# Reshaping a minibinder against a Roadblock/LAMTOR2 domain protein

The target was a Roadblock/LAMTOR2 domain-containing protein from the TACK group.

Target sequence: MSLRSDLEAILKDLMSAAGGDLLGCGLVRVDGLPVVSIFSAGIDERRAAAMGATALGTATRLCGELDRGAPRRLMIEGERGNVVIMSVGGELLLIALSSENPNLGLLFMELERAAKRVEEVMGKRRGGK

Starting binder sequence: NSKEIKKGFKKLIKAQKKALKELPKMSLDEAKEKDAELLAELIKLVLAFMNSDDTSYEDEIYELIAEAQRLQNEFTNKVYYER

Modelled complex:
């Protein structure tokens, strides 16, 4: 089974577990190149990935300037829903698009669970000890 | 316009590589200022690209964005998190 297929399955499980609170999600390299995503037809994967990585990079500088340490998660509350960006294993980003009023506790829990599954899959593929 | 954006990214990448090479000789204040200058240019170019209707060079520009992001992340991390 391919790495892409494993990651796609993780994203599909995340979408299902979120109970309709997610409109889409994607895995992106920290440099902004997309890996795999489940976005609606109206969302350009490449643009979202590049801009998401830029947003996190800017947040990283801001947190450094304010002595807050490296950001764990960025949440942007938009008028029509939220964008959540979180670091996964230092090499990837998980981007999630939520509805306006999600169950945030459940959403964050499921995002953390998906991130751990991604790290495990990436670790197995790298042949880690 | 896409041609100029592409040139801008190549120029930025060259400046980022030079800044990384020179970083050991910079004071902390100099490094923070350089980081701010480079990041501001990256943001400007990304927004110019995203707001452009010209799709010429699109594939190459996405690759250049990724390279610039990697270099910028490296520089920022060295300035703020790897001292």
């Amino acid at each position: 089974m391919s790495l892409r297929s494993d990651l796609e399955a993780i994203l599909k499980d995340l979408m299902s577990a979120a109970g309709g609170d997610l409109l889409g999600c994607g895995l992106v390299r920290v440099d902004g190149l997309p890996v795999v995503s489940i976005f609606s037809a109206g969302i350009d994967e490449r643009r979202a990935a590049a801009m998401g990585a830029t947003a996190l990079g800017t947040a990283t500088r801001l947190c450094g300037e304010l002595d807050r340490g490296a950001p764990r998660r960025l949440m942007i509350e938009g008028e029509r829903g939220n964008v959540v960006i979180m670091s996964v294993g230092g090499e990837l980003l998980l981007i999630a698009l939520s509805s306006e009023n999600p169950n945030l506790g459940l959403l964050f829990m499921e995002l953390e669970r998906a991130a751990k599954r991604v790290e495990e899959v990436m670790g197995k593929r790298r042949g880690g000890k | 316009n896409s041609k100029e954006i592409k040139k801008g990214f190549k120029k930025l990448i060259k400046a980022q590589k030079k800044a990384l090479k020179e970083l050991p000789k910079m004071s902390l204040d100099e490094a923070k200022e350089k980081d701010a200058e480079l990041l501001a240019e990256l943001i400007k170019l990304v927004l110019a690209f995203m707001n452009s209707d010209d799709t010429s060079y699109e594939d190459e520009i996405y690759e250049l964005i990724a390279e610039a992001q990697r270099l910028q992340n490296e520089f920022t991390n060295k300035v703020y998190y790897e001292r």

All structures and outcomes here were predicted by computation, and none was measured.

## Around the target's Arg61 and Thr54

The first design, p.Ile43Val + p.Tyr80Trp, was level by the score with the starting binder, which remained the reference for comparison. Binder residue 43 only grazed target Thr54 and Thr58 in either form. Trp80 lay against target Arg61, Gly64 and Glu65 as the tyrosine had, but lost the hydrogen bonds to Arg61 and Glu65. This suggested that the ring mattered more than the hydroxyl.

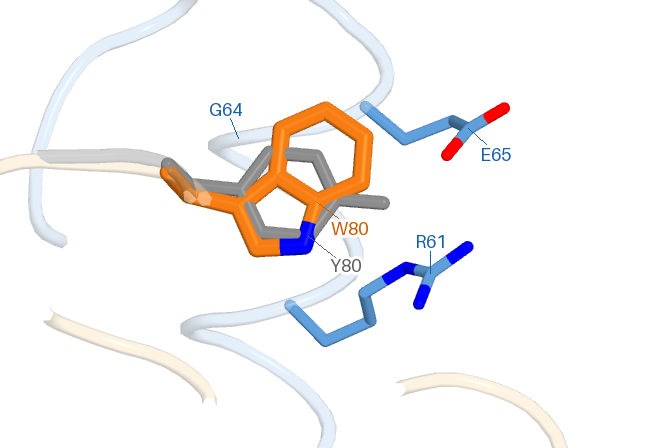
The p.Tyr80Trp swap beside target Arg61, Gly64 and Glu65, with the old side chain gray, the new one orange and target residues blue. These views use one predicted model apiece and draw its polar contacts as dashes; the text counts only contacts that most of the models share.

The single swap p.Ala36Gly was predicted to strengthen binding and became the reference. Both alanine and glycine made only marginal contact with target Arg61, so the contacts did not explain the gain. Removing the methyl group may have left more room for the long arginine side chain.

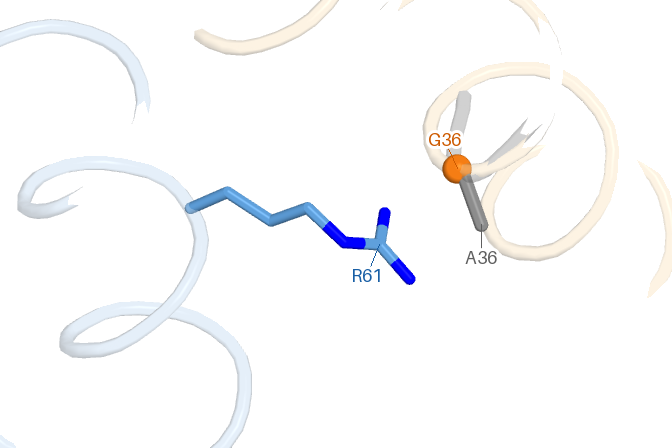
The p.Ala36Gly swap next to target Arg61.

The pair p.Asp35Ala + p.Gln69Arg was inferior by the score and was dropped. Ala35 could not keep the aspartate's salt bridge to target Arg61. Arg69 still rested on target Asp31 and Ala53, but met Thr54 without the glutamine's hydrogen bond, and binder Tyr62 lost contact with target Arg47. Any of these losses could have contributed.

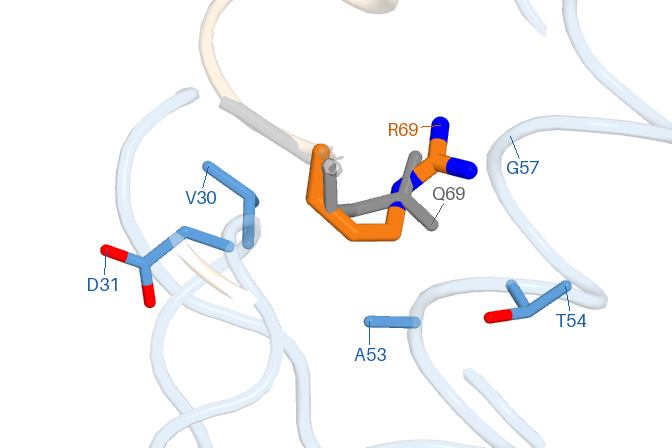
The p.Gln69Arg swap among target Val30, Asp31, Ala53, Thr54 and Gly57.

With p.Gly36Ala + p.Asn77Tyr, binding was predicted to weaken greatly, and the reference stood. The first swap undid the earlier gain beside target Arg61. The second replaced an asparagine that brushed target Thr60 with a tyrosine that found no stable partner. The reversal probably explained part of the drop, but the contacts showed no clear cost for the tyrosine.

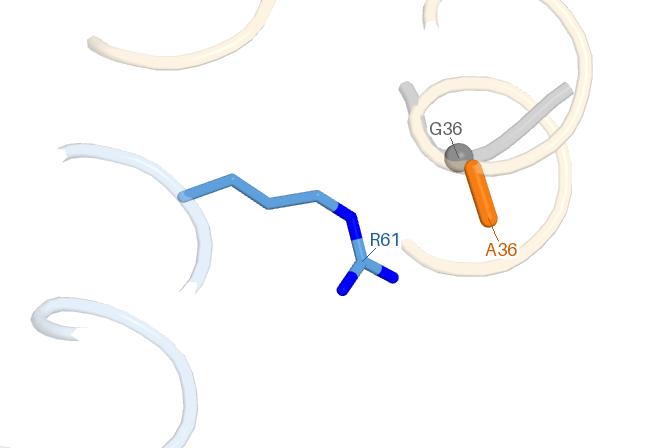
The p.Gly36Ala swap next to target Arg61.

The design p.Ile43Val + p.Glu63Gln + p.Gln69Arg was superior by the score, and all three swaps entered the reference. Val43 stayed at the fringe of target Thr54 and Thr58, as Gln63 did at target Leu33. Arg69 again traded the hydrogen bond to target Thr54 for simple contact while staying against Asp31 and Ala53. Removing an acid and adding a base may have suited the neighborhood of Asp31. Still, Val43 and Arg69 had each appeared without a gain, and Gln63 was not tested alone, so no single swap could be credited.

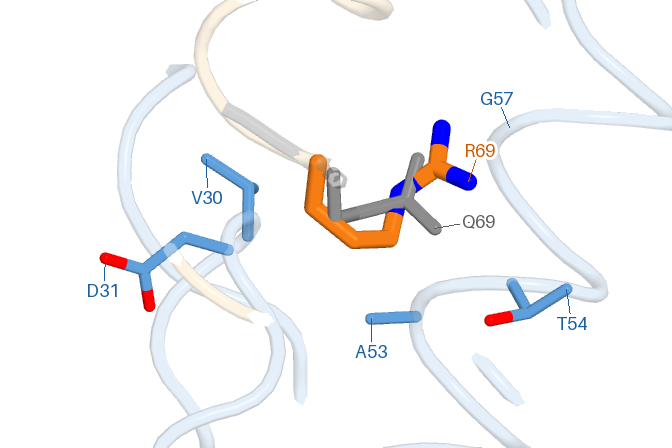
The p.Gln69Arg swap with target Asp31, Ala53, Thr54 and their neighbors.

Next, p.Lys32Glu + p.Leu39Trp was far inferior by the score and was discarded. In the reference, binder Lys32 formed a backbone hydrogen bond with target Arg61, and Leu39 leaned on the same arginine. The variant could not be placed reliably on the target, so its contacts were unknown. The bulky indole may have crowded the site, or the charge reversal may have been responsible.

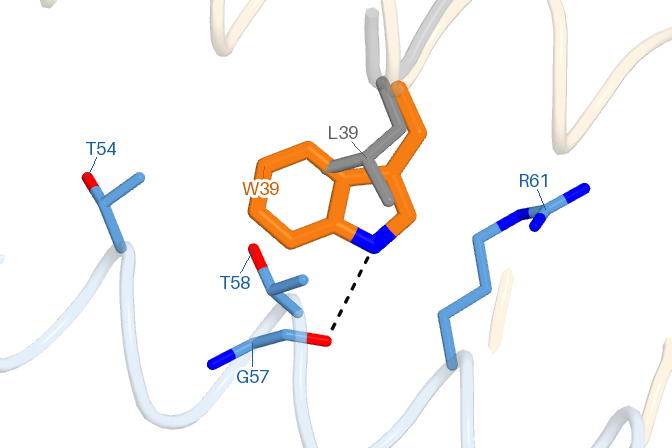
The p.Leu39Trp swap near target Thr54, Gly57, Thr58 and Arg61.

The combination p.Lys32Arg + p.Leu39Phe + p.Glu58Arg was predicted to weaken binding sharply and was not kept. Again no trustworthy binding mode emerged. Position 32 stayed positive this time, which made an aromatic ring at 39 the common suspect. However, binder Glu58 had been at the edge of target Arg46, and an arginine there could have added repulsion.

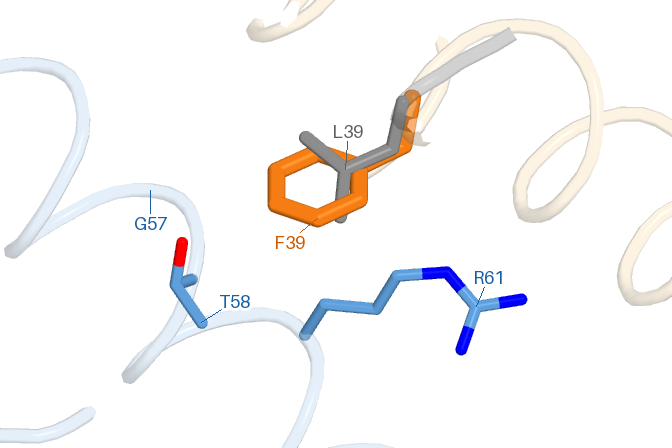
The p.Leu39Phe swap near target Gly57, Thr58 and Arg61.

## The Asp31 loop and the adjoining helix

The design p.Asp35Gly + p.Arg70Asn was inferior by the score, leaving the reference unchanged. Binder Arg70 had formed a salt bridge with target Asp31, though close to the like charge of target Arg29. Asn70 avoided that repulsion and hydrogen-bonded to Asp31 instead, while Gly35 gave up the salt bridge to target Arg61. Elsewhere, binder Leu47 and Thr76 gained contact with target Met51 and Thr60, respectively, and binder Arg69 left target Thr54. The lost charge pairs, or a helix loosened by adjacent glycines, may have outweighed the gains.

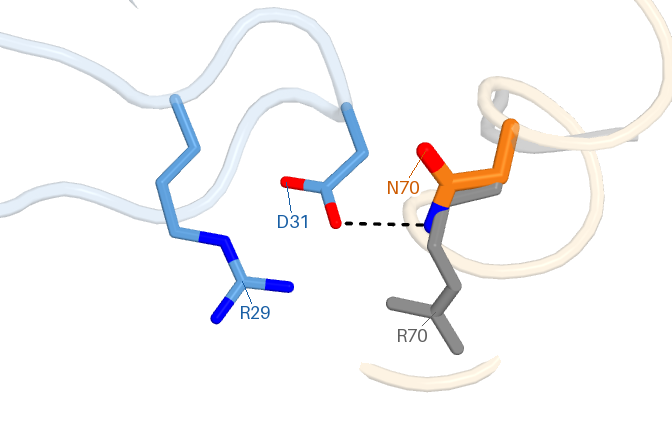
The p.Arg70Asn swap beside target Arg29 and Asp31.

The swap p.Ala68Ser left predicted binding about the same and was not adopted. Neither residue made lasting contact with the target, and this spot on the binder's third helix apparently tolerated a small polar group.

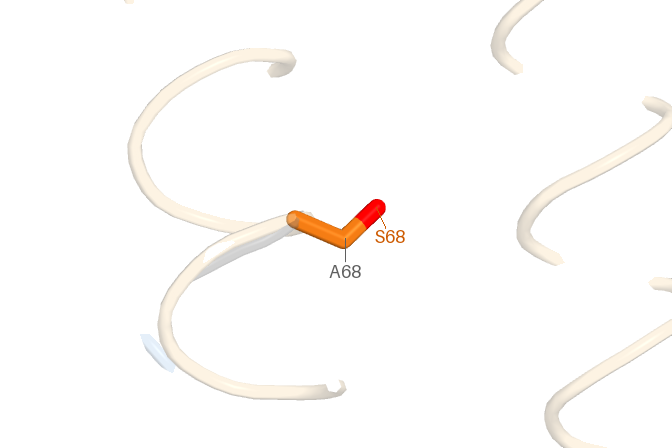
The p.Ala68Ser swap, with no target residue close enough to draw.

## The flanks at Arg47 and Gly64

The design p.Met50Lys + p.Asn73Val + p.Tyr81Phe was far inferior by the score and was set aside. It gave no dependable complex, so only the old contacts offered clues. Binder Met50 had nestled against target Arg47 and Met51, with a backbone hydrogen bond to Arg47, and lysine would have brought positive charge to that arginine. Binder Asn73 had hydrogen-bonded to the target backbone at Val30, and Tyr81 to the target backbone at Thr60 and Gly64. Valine and phenylalanine side chains lacked the polar groups for such bonds, so each swap carried a plausible cost.

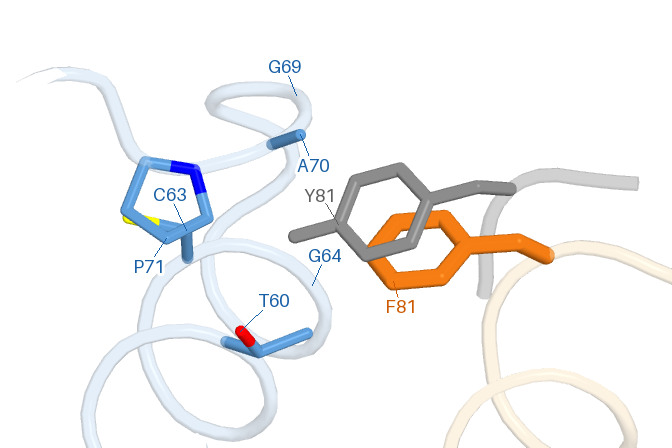
The p.Tyr81Phe swap among target Thr60, Cys63, Gly64, Gly69, Ala70 and Pro71.

With p.Asp29Ala, the score was essentially unchanged, and the reference stayed. This position on the binder's second helix had no persistent target contact before or after, so its charge probably mattered little to the interface.

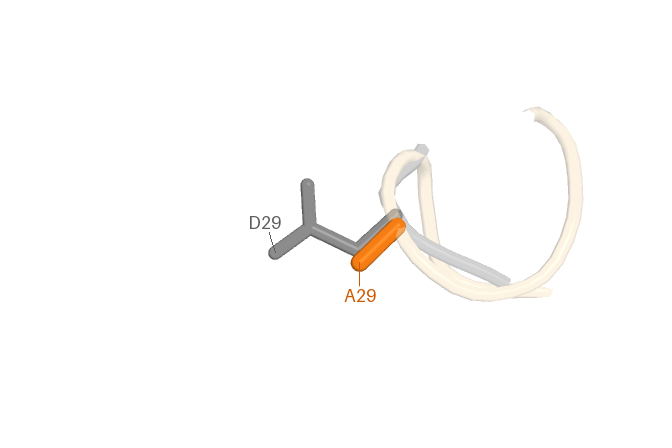
The p.Asp29Ala swap, with no target residue within drawing range.

Together, p.Val43Leu + p.Tyr62Asp + p.Ala66Glu were predicted to weaken binding severely, and none was retained. Binder Tyr62 had covered target Arg46 and Ala50, while Ala66 fitted against target Asp31 and Leu33. The variant's placement was too uncertain to read. Losing the ring and pushing a longer, acidic side chain toward Asp31 were both likely costs, and the effect of Leu43 could not be separated from them.

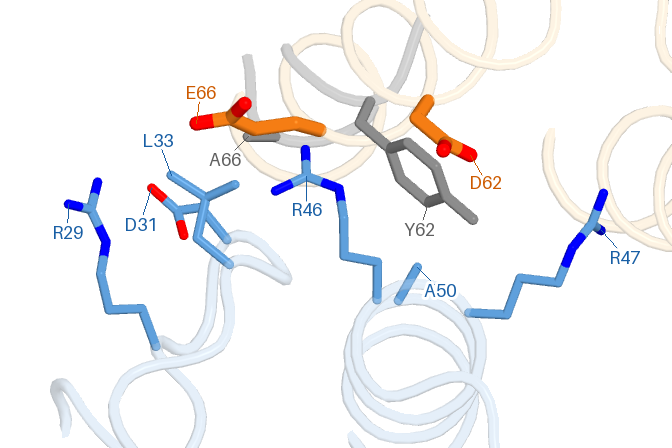
The p.Tyr62Asp + p.Ala66Glu swaps near target Asp31, Leu33, Arg46, Arg47 and Ala50.

The design p.Asp59Glu + p.Tyr62His + p.Ala66Gln was inferior by a wide margin in the score and was dropped. It too lacked a reliable position on the target. Binder Asp59 had formed a salt bridge with target Arg46, and glutamate kept the charge but changed the reach. Like the preceding design, this one shrank residue 62 and enlarged residue 66, hinting that at least one of them needed a close fit.

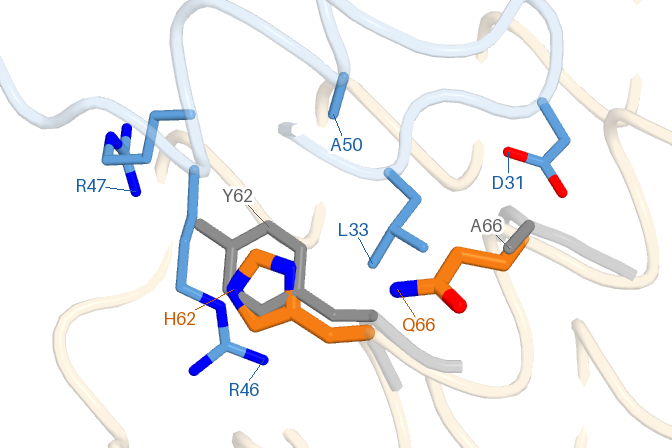
The p.Tyr62His + p.Ala66Gln swaps near target Asp31, Leu33, Arg46, Arg47 and Ala50.

For p.Asp35Trp + p.Gly36Glu + p.Met50Trp, binding was predicted to weaken greatly, so the reference held. The swaps removed the acid paired with target Arg61, put a long side chain where even alanine had been less favorable than glycine, and replaced the flexible methionine at target Arg47 and Met51 with a rigid ring. Crowding was a reasonable guess, but there was no credible complex in which to check it.

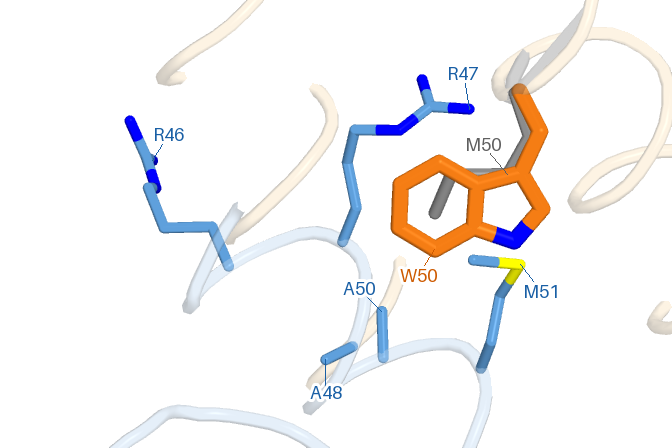
The p.Met50Trp swap, with the variant laid onto the earlier design's pose, beside target Arg46, Arg47, Ala48, Ala50 and Met51.

## From Thr58 out to the binder's periphery

The pair p.Asp35Ala + p.Leu39Glu was predicted to strengthen binding and became the reference. Ala35 gave up the salt bridge to target Arg61, while residue 39 exchanged the leucine's contact with Arg61 for a hydrogen bond to target Thr58. Binder Thr76 gained contact with target Thr60, binder Lys32 lost its backbone bond to Arg61, and binder Arg69 withdrew from target Ala53 and Thr54. Earlier designs that removed Asp35 had all fared worse, so the new acid one helical turn along may have compensated, although neither swap was tested alone.

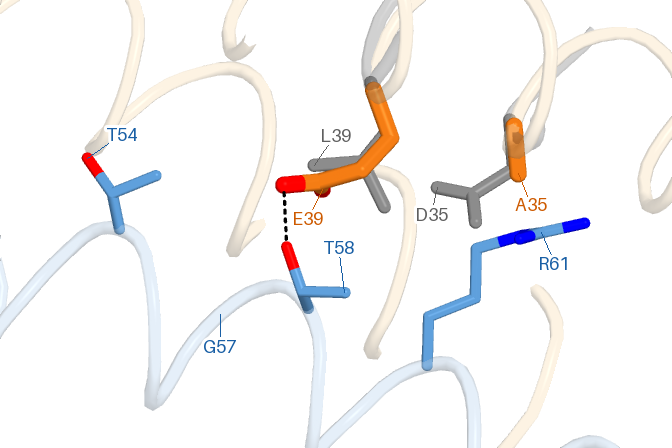
The p.Asp35Ala + p.Leu39Glu swaps facing target Thr54, Gly57, Thr58 and Arg61.

On its own, p.Asn73Asp was inferior by the score, and asparagine was retained. In this reference Asn73 only skimmed target Val30 and Gly57, as did the aspartate. Binder Arg69 even regained target Ala53 and Thr54, so lost contacts did not account for the result. With the shape nearly unchanged, a negative charge near the target loop carrying Asp31 was a plausible cause.

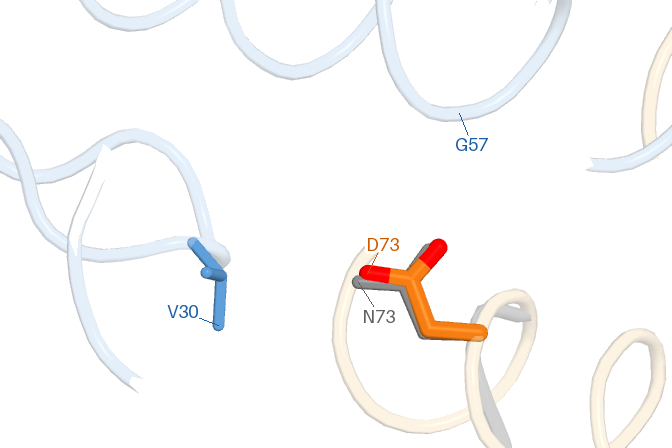
The p.Asn73Asp swap beside target Val30 and Gly57.

The design p.Glu39Ile + p.Ile65Met + p.Arg69Gln was far inferior by the score and was not kept. Ile39 lay against target Thr58 and Arg61 without the glutamate's hydrogen bond. Met65 settled on target Ala50, which binder Tyr62 no longer reached, and Gln69 touched target Asp31 and Ala53 without the arginine's charge. Hydrogen bonds also appeared from binder Lys32 and Tyr80 to target Arg61, and from binder Asn73 to the target's Val30 backbone. Added contacts were thus a poor guide, and losing the Thr58 bond or the charges at 39 and 69 may have mattered more.

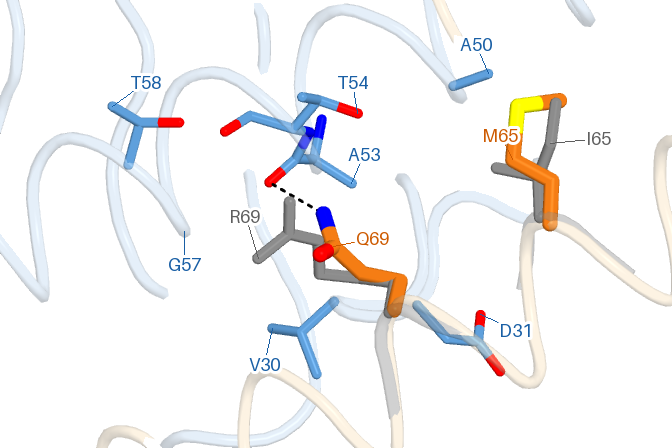
The p.Ile65Met + p.Arg69Gln swaps near target Asp31, Ala50, Ala53 and Thr54.

The swaps p.Ser2Ala + p.Phe9Leu + p.Lys25Gly made no appreciable difference to predicted binding and were not carried forward. All lay in the binder's first helix and had no sustained contact with the target in either form, which fitted the neutral result.

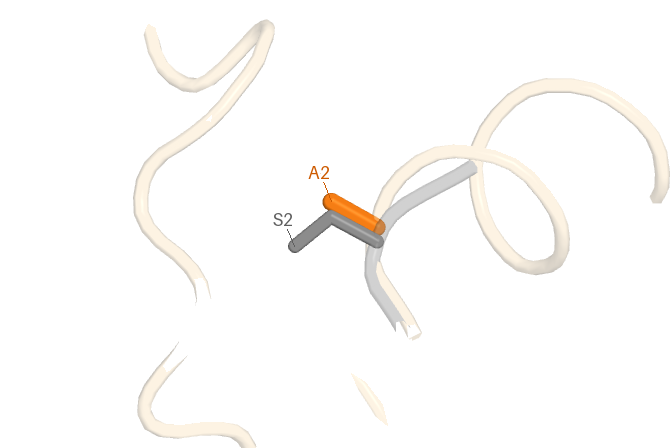
The p.Ser2Ala swap, with no target residue near enough to show.

## The interface as a whole

The best design was the reference that carried p.Asp35Ala + p.Ala36Gly + p.Leu39Glu + p.Ile43Val + p.Glu63Gln + p.Gln69Arg. It was far superior to the start by the score, and its interface was predicted with confidence.

Final binder sequence: NSKEIKKGFKKLIKAQKKALKELPKMSLDEAKEKAGELEAELVKLVLAFMNSDDTSYEDEIYQLIAEARRLQNEFTNKVYYER

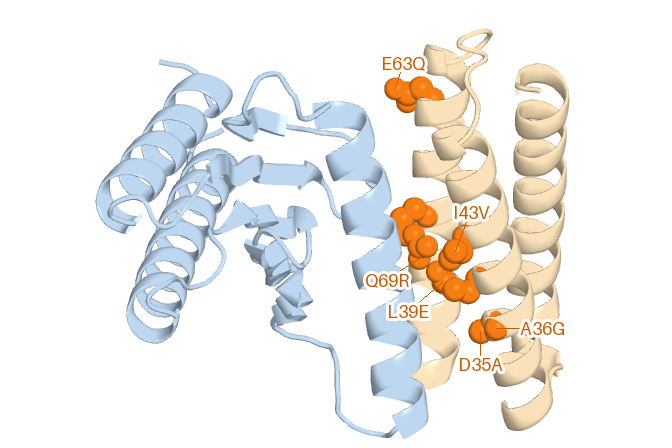
The whole final complex, with the target pale blue, the binder pale orange and side chains that differ from the start as orange spheres.

Near target Thr58 and Arg61, the predictions favored glycine at binder position 36 and a hydrogen-bonding glutamate at 39, alongside which alanine served at 35. Binder Thr76, an aromatic ring at 80 and Tyr81 covered the target surface around Thr60, Arg61 and Gly64, with Tyr81 also bonding to its backbone. On the other flank, the favored designs kept a flexible, hydrophobic Met50 against target Arg47 and Met51, an acidic Asp59 paired with target Arg46, and an aromatic Tyr62 over target Ala50. At the target's Asp31 loop, the preferred binder residues were a small Ala66, arginines at 69 and 70, and a neutral Asn73.

The predictions disfavored aspartate at binder position 73 and alanine in place of Gly36, both tested in isolation. The other cautions came from combined swaps and were less certain: avoid aromatic bulk at 39, lysine or tryptophan at 50, a smaller residue at 62, a larger one at 66, loss of the Tyr81 hydroxyl, and removal of the acid at 35 without supplying one at 39.